The surface this nanobody covers on its target, a BLUF domain-containing protein from Alphaproteobacteria, is mostly loop, bordered by a little strand and helix. It combines an exposed phenylalanine and valine with several acidic side chains and some arginines. All the structures and binding effects here are computed predictions, and none has been measured.

Target sequence: MSVYRAIYSSRPFGFDSNTLSSILIHAKHANPKVGITGALICREDVYLQLLEGPEDAVKTAIERIRRDDRHVEFQLHVEHVVPARLFGKWAMLHDPAVTWIWSRSEVADDAVERTTPDEVTGFFLSLRDKMDAPGSEMND

Starting nanobody: DVQLQASGGGSVQAGGSLRLSCVASQNVSDFKTIGWYRQVPGSQRERVALIYKDRTSYAGSVEGRFTISRDNAKNSIYLQMNNLKPEDSAVYYCRAFLRRAYWGQGTQVTVSS

Predicted complex (target, then binder):
């Protein structure tokens, strides 16, 4: 009945955008099989991902993600039970940072380390609102 | 209470070399990532080089010219900069991350034509 939510941040290890495509393809195939939905906001200097689903499935996914050497400085900002999914329609919605998050200088000045659960949740709430707006376009 | 102390900056002519050093107040092997950033006044700070485990990564603008390394016995992080260009002029900061980021105070590099 309840949904487990986790939000983490990390930084790309390399400067190569092909790593992101691999992550999204894997998520789109694997997430439906274990009941995970969510969203990934990504930019060349920061990844920010929300995962929702069964608690054991989300925790297992988080541990696999934490060990992935394609990103570094993994930080878990939110993990708790919630009454409903924010992104239940998507195995993994991808936002190439058209939703406002920290600027590049803010990330370089440790904004990620100083963030709060409410701030990071707010970024995903803004993303969901854009998905509901008439005429919006979001690519896989 | 981690402290990082950067040194080795200076003035060189284009084509020259410099080696930056950064001494940590604890074992550098304890950090999850270590790296170097640079900043020109009025611009954002940019990542130049990073070590994670035994892997290294470089910004495209410095790849092949700069080499990051560490010496665990000396608690030091180095940036060897070869074939320097005027565009490399900046303040260079070492950075280490465990559960939060720690920054060195910076060292100025000036490359003249």
């Amino acid at each position: 009945m309840s949904v487990y939510r986790a939000i983490y941040s990390s930084r790309p290890f390399g400067f190569d955008s092909n790593t992101l495509s691999s992550i999204l393809i894997h998520a789109k195939h694997a997430n439906p099989k274990v009941g995970i939905t969510g969203a990934l906001i990504c930019r060349e200097d920061v990844y920010l991902q929300l995962l929702e689903g069964p608690e054991d499935a989300v925790k297992t996914a988080i541990e696999r993600i934490r060990r992935d050497d394609r990103h570094v400085e993994f930080q878990l900002h939110v993990e708790h039970v919630v009454p409903a999914r924010l992104f239940g329609k998507w195995a993994m919605l991808h936002d190439p940072a058209v939703t406002w998050i920290w600027s590049r200088s803010e990330v370089a000045d440790d904004a990620v380390e100083r963030t709060t659960p409410d701030e990071v949740t707010g970024f995903f709430l803004s993303l969901r609102d854009k998905m509901d707006a008439p005429g919006s376009e979001m690519n896989d | 209470d981690v402290q990082l102390q950067a040194s080795g900056g200076g003035s060189v002519q284009a084509g020259g070399s410099l080696r930056l050093s950064c001494v940590a107040s604890q074992n550098v092997s304890d950090f999850k990532t270590i790296g170097w950033y640079r900043q020109v006044p009025g611009s954002q700070r940019e990542r130049v080089a990073l070590i994670y485990k035994d892997r290294t990564s470089y910004a495209g603008s410095v790849e092949g010219r700069f080499t990051i390394s560490r010496d665990n016995a000396k608690n030091s992080i180095y940036l060897q900069m070869n074939n320097l260009k005027p565009e490399d002029s900046a303040v260079y900061y070492c950075r280490a991350f465990l559960r939060r980021a720690y920054w060195g105070q910076g060292t100025q590099v000036t490359v003249s034509s």

Numbering runs sequentially along each chain, without an antibody scheme. At the start, the binder's CDR2 gathers around target Phe13, Asp69 and Val72, while CDR3 faces target Glu73, Gln75 and Glu113. Substitutions are always in the binder and come in pairs, so explanations are inferences.

Here's what serine 57 to isoleucine with phenylalanine 97 to threonine does: it sharply lowers predicted affinity. Ser57 hydrogen bonds to the backbone of target Phe13, and Phe97 lies against target Glu73, Gln75 and Glu113. Isoleucine has no hydroxyl and threonine covers far less surface, but the variant has no reliable pose to show which matters.

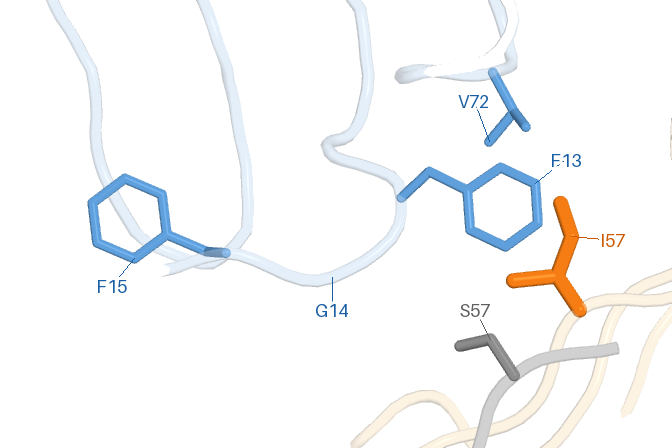
Serine 57 to isoleucine near target Phe13, Gly14 and Phe15, with the old side chain gray, the new one orange and target residues blue. Throughout, dashed lines are the polar contacts of just the one model drawn; only those that persist from model to model count as bonds in the text.

Modelling tyrosine 52 to phenylalanine with threonine 56 to tyrosine places the variant about level with the starting design. Phe52 still rests on target Phe13, Asp69 and Val72 but loses the hydrogen bond to Asp69, suggesting that this bond is dispensable. Position 56 only grazes target Phe13 either way. The starting design stays.

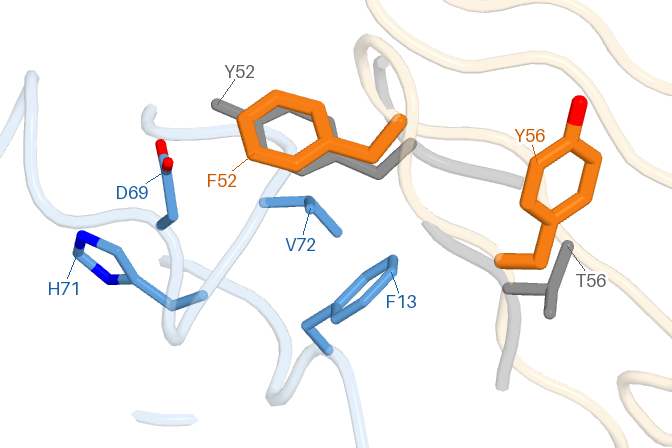
Tyrosine 52 to phenylalanine and threonine 56 to tyrosine, with target Phe13, Asp69 and Val72.

Swapped into the starting design, tyrosine 58 to isoleucine and phenylalanine 97 to tryptophan boost predicted binding. Position 58 hardly reaches target Phe15 before or after. Trp97 keeps contact with target Glu73 and Gln75 while leaving Glu113, and the binder's Arg95 gains a salt bridge to target Asp110. The broader ring may suit these long polar side chains, though its effect isn't isolated. Both substitutions carry forward.

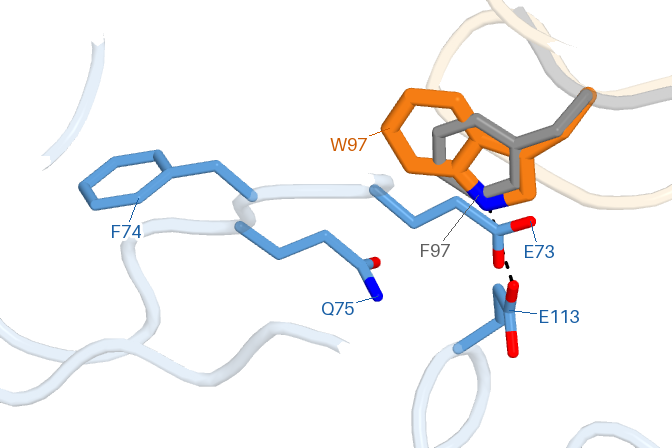
Phenylalanine 97 to tryptophan beside target Glu73, Gln75 and Glu113.

For threonine 33 to arginine with isoleucine 58 to valine, the predicted call is far worse than the best design so far. Thr33, in CDR1, touches target Val72 and hydrogen bonds to Glu73, while Ile58 is peripheral. No credible complex emerges. Arginine might seem a good partner for the glutamate, but it may be too long for this spot.

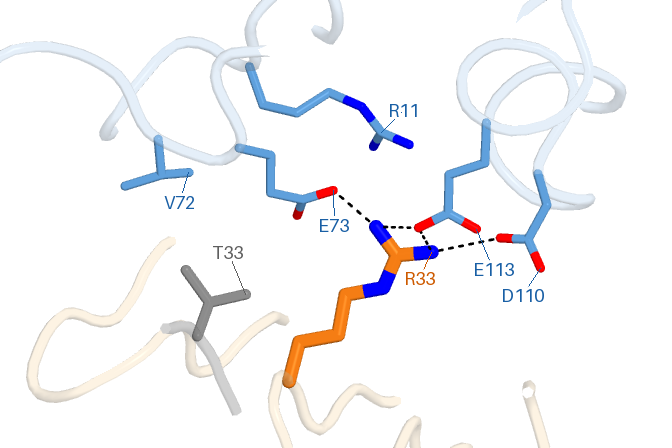
Threonine 33 to arginine near target Arg11, Val72 and Glu73.

The binder bearing arginine 55 to leucine and isoleucine 58 to serine is predicted to underperform the best design so far. Leu55 retains contact with target Phe13 but gives up arginine's packing and backbone hydrogen bond at Asp69. Ser58 has no steady contact, and Arg95 loses its bridge to target Asp110. The lost polar links plausibly explain the drop.

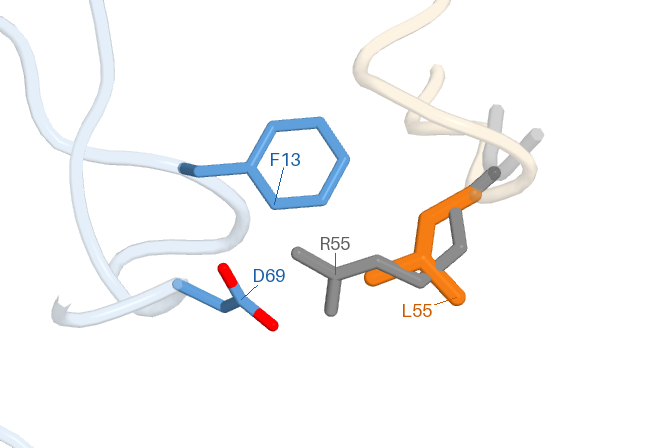
Arginine 55 to leucine beside target Phe13 and Asp69.

Here's what leucine 50 to methionine with tyrosine 52 to glutamine does: it leaves predicted affinity about unchanged. Met50 adds target Val72 to leucine's contact with Phe13. Gln52 touches both but lets go of target Asp69, as does the binder's Lys53. Extra nonpolar contact may offset those losses, and neither substitution is kept.

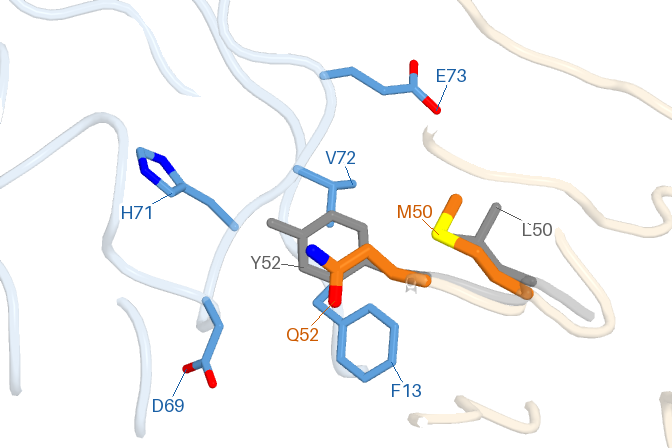
Leucine 50 to methionine and tyrosine 52 to glutamine, with target Phe13, Asp69 and Val72.

Modelling serine 57 to aspartate with arginine 95 to phenylalanine puts the variant far below the best design so far, with no dependable pose. Phenylalanine cannot replace Arg95's salt bridges to target Glu73 and Asp110, even though it removes a positive charge near target Arg11. Aspartate, meanwhile, puts a negative charge where Ser57 meets target Phe13 and Phe15.

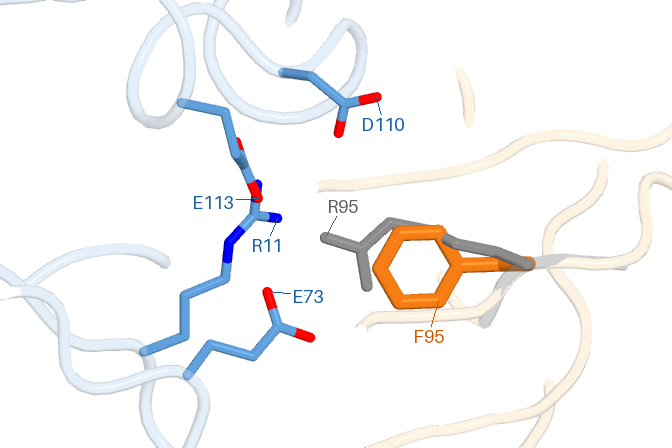
Arginine 95 to phenylalanine, overlaid on the earlier design's pose, with target Arg11, Glu73 and Asp110.

Introduced together, tyrosine 52 to methionine and arginine 95 to serine severely impair predicted binding, and the placement becomes uncertain. Methionine cannot offer Tyr52's hydrogen bond to target Asp69, but earlier variants manage without it. That points more toward the loss of Arg95's salt bridges.

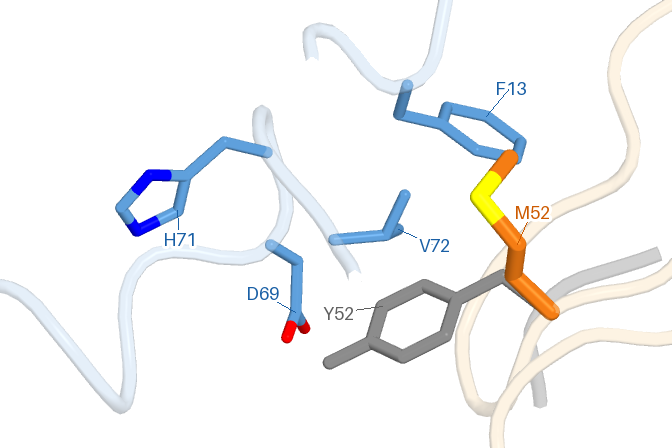
Tyrosine 52 to methionine, overlaid on the earlier design's pose, with target Phe13, Asp69 and Val72.

For threonine 33 to serine with alanine 101 to arginine, the predicted call is better. Ala101 scarcely reaches target Asp110 and Glu113, whereas Arg101 lies against both and forms a salt bridge with Asp110. Ser33 loses threonine's hydrogen bond and only brushes target Val72 and Glu73, while Leu50 picks up Val72. Another positive charge at the acidic patch is the likelier benefit. Both substitutions are kept.

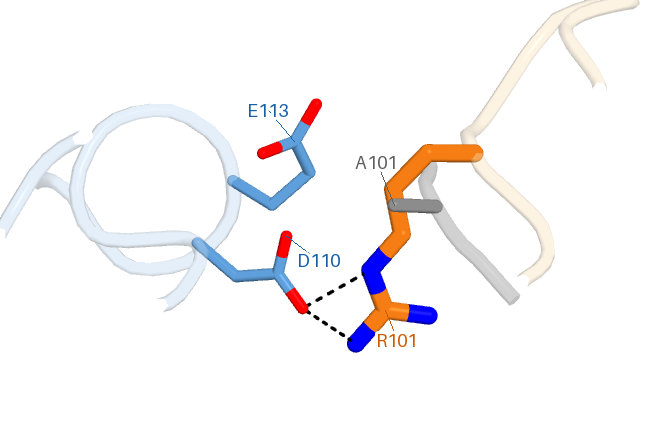
Alanine 101 to arginine beside target Asp110 and Glu113.

The binder bearing tyrosine 52 to histidine and serine 57 to asparagine is predicted to outperform the best design so far. His52 preserves tyrosine's contacts with target Phe13, Asp69 and Val72, including the hydrogen bond. Asn57 stays on target Phe13 without serine's backbone bond. Elsewhere, Ser33 settles onto target Val72 and framework Gln44 leaves target Arg104. These contacts don't clearly explain the gain, but both substitutions carry forward.

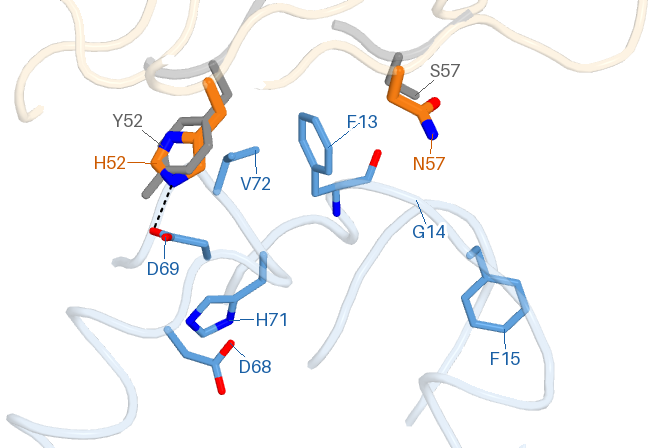
Tyrosine 52 to histidine and serine 57 to asparagine, with target Phe13, Asp69 and Val72.

Here's what leucine 50 to phenylalanine with tryptophan 97 to isoleucine does: it greatly lowers predicted affinity and leaves no convincing pose. A rigid ring may crowd Leu50's place against target Phe13 and Val72, and isoleucine lacks the flat face that Trp97 presents to target Glu73 and Gln75.

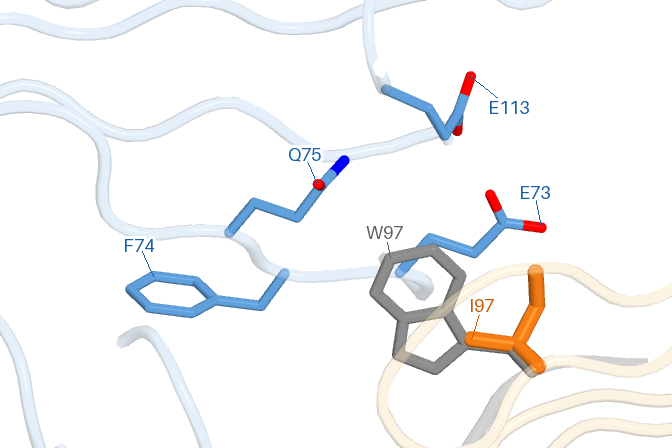
Tryptophan 97 to isoleucine, overlaid on the earlier design's pose, with target Glu73 and Gln75.

Modelling asparagine 57 to serine with tryptophan 97 to phenylalanine, both reversions, places the variant far below the best design so far. Ser57 regains its bond to the target's Phe13 backbone, and the binder's Arg47 and Ala59 touch target Phe15 again. Phe97, however, reaches only target Glu73, losing Gln75. This fits a preference for tryptophan, though the contacts hardly explain so large a drop.

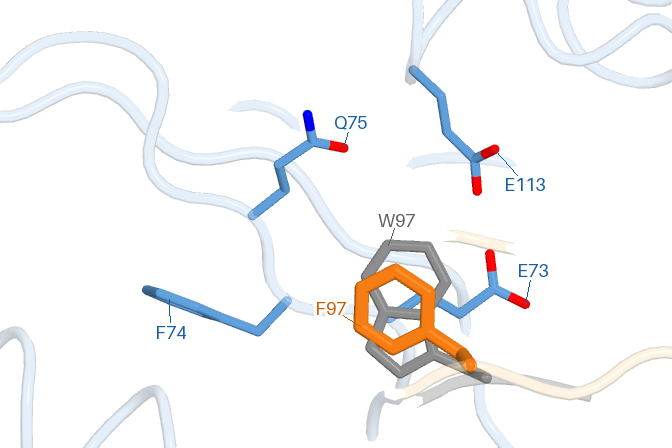
Tryptophan 97 to phenylalanine beside target Glu73 and Gln75.

Swapped into the best design so far, leucine 50 to tyrosine and tryptophan 97 to serine badly weaken predicted binding. The variant cannot be placed with confidence. Again a ring is added by target Phe13 and Val72 while one is removed from Glu73 and Gln75, so either could be responsible.

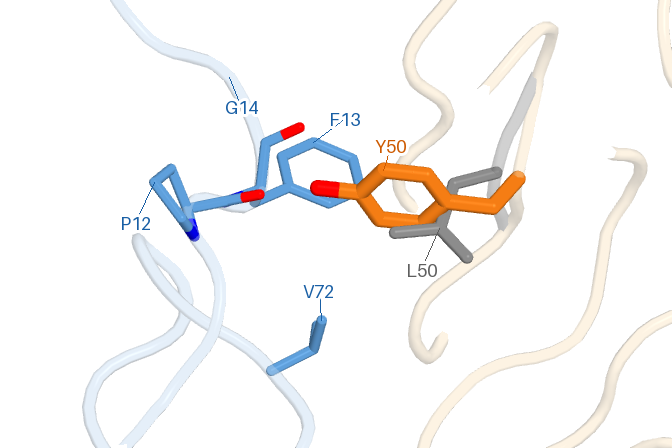
Leucine 50 to tyrosine, overlaid on the earlier design's pose, with target Phe13 and Val72.

For leucine 50 to glycine with arginine 101 to lysine, the predicted call is far worse, without a trustworthy pose. Glycine removes the side chain that meets target Phe13 and Val72. Lysine keeps the charge but lacks the flat guanidinium group that Arg101 offers target Asp110, so it may contribute too.

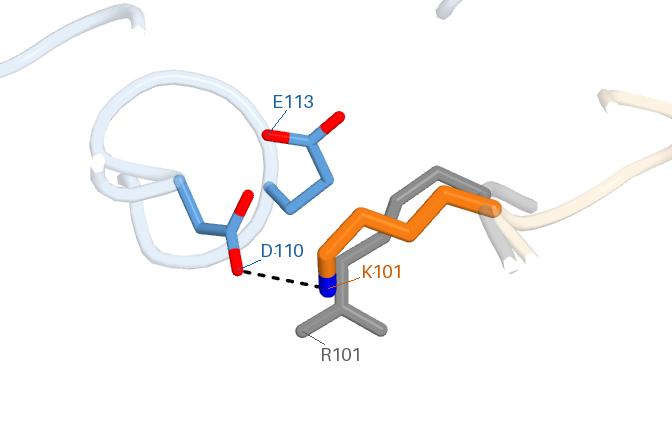
Arginine 101 to lysine beside target Asp110 and Glu113.

The binder bearing leucine 50 to phenylalanine and lysine 53 to serine is predicted to fall far short of the best design so far, and its pose is unresolved. Serine cannot make Lys53's salt bridge to target Asp69. That bridge is also absent in the Met50 and Gln52 variant, which holds level, so crowding by Phe50 seems the stronger suspect.

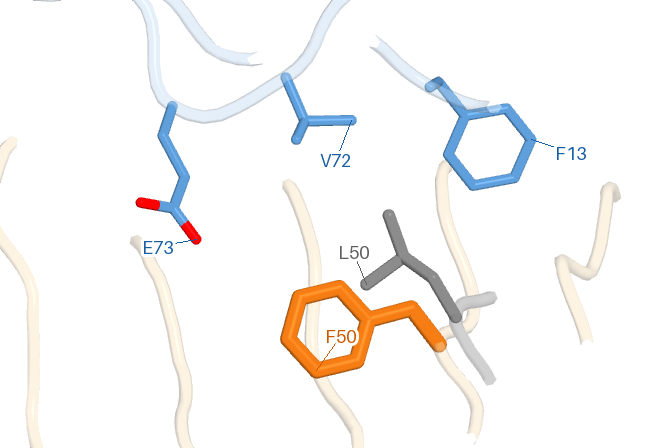
Leucine 50 to phenylalanine beside target Phe13 and Val72.

Here's what arginine 55 to tyrosine with arginine 95 to serine does: it steeply reduces predicted affinity. Tyr55 touches target Phe13 and Asp69 without arginine's backbone hydrogen bond. Ser95 makes no lasting contact, forfeiting salt bridges to target Glu73, Asp110 and Glu113. Arg101 shifts toward target Glu73 and Arg11, losing its packing on Asp110 and Glu113, and Ser33 leaves target Val72. The second arginine apparently cannot make up for the first.

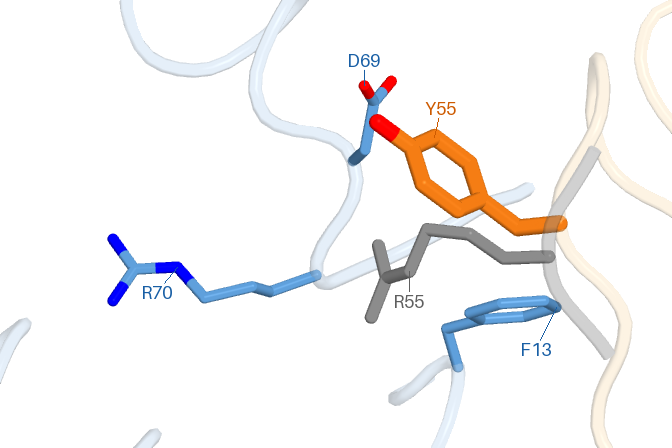
Arginine 55 to tyrosine near target Phe13, Asp69 and Arg70.

Modelling serine 33 to phenylalanine with threonine 56 to methionine ranks the variant far below the best design so far, with no clear binding pose. Thr56 barely reaches target Phe13, and tyrosine there is tolerated in an earlier pair. Bulk at position 33, against target Val72, is the more probable problem, as with arginine.

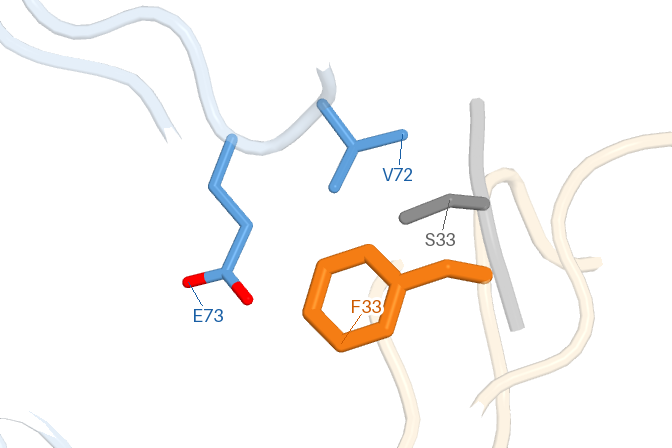
Serine 33 to phenylalanine beside target Val72 and Glu73.

The best design overall carries Ser33, His52, Asn57, Ile58, Trp97 and Arg101. It is predicted to bind far better than the start, with a confidently modelled interface.

Final nanobody: DVQLQASGGGSVQAGGSLRLSCVASQNVSDFKSIGWYRQVPGSQRERVALIHKDRTNIAGSVEGRFTISRDNAKNSIYLQMNNLKPEDSAVYYCRAWLRRRYWGQGTQVTVSS

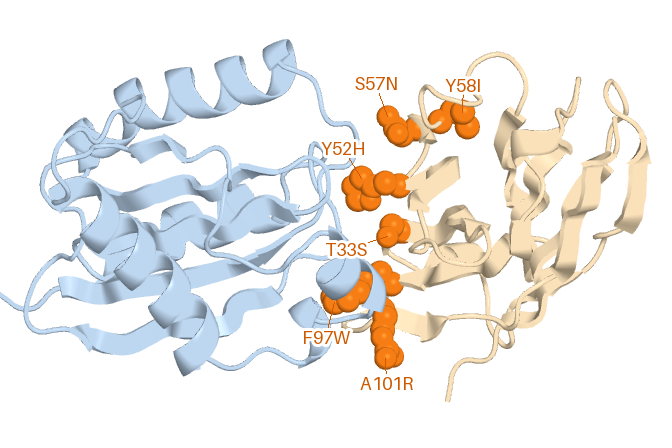
The final complex, with the target pale blue, the binder pale orange and side chains that differ from the start as orange spheres.

The predictions favor a binder that fits closely around target Phe13 and Val72 and brings positive charge to the acidic residues. For the nonpolar patch, that means a small side chain at 33, leucine or possibly methionine at 50, and histidine at 52 paired with asparagine at 57, although position 52 is fairly accommodating. Arg55 and Lys53 attend to target Asp69, with better evidence for the arginine. In CDR3, the predictions favor Arg95 and Arg101 facing the target's Glu73, Asp110 and Glu113 cluster, and Trp97 across Glu73 and Gln75. Framework Gln44, Arg47 and Trp103 also make contacts but are untested, while positions 56 and 58 touch little. With the caveat that every substitution has a partner, the things to avoid are bulk at 33, aromatic rings or glycine at 50, loss of arginine at 55 or 95, and anything smaller than tryptophan at 97.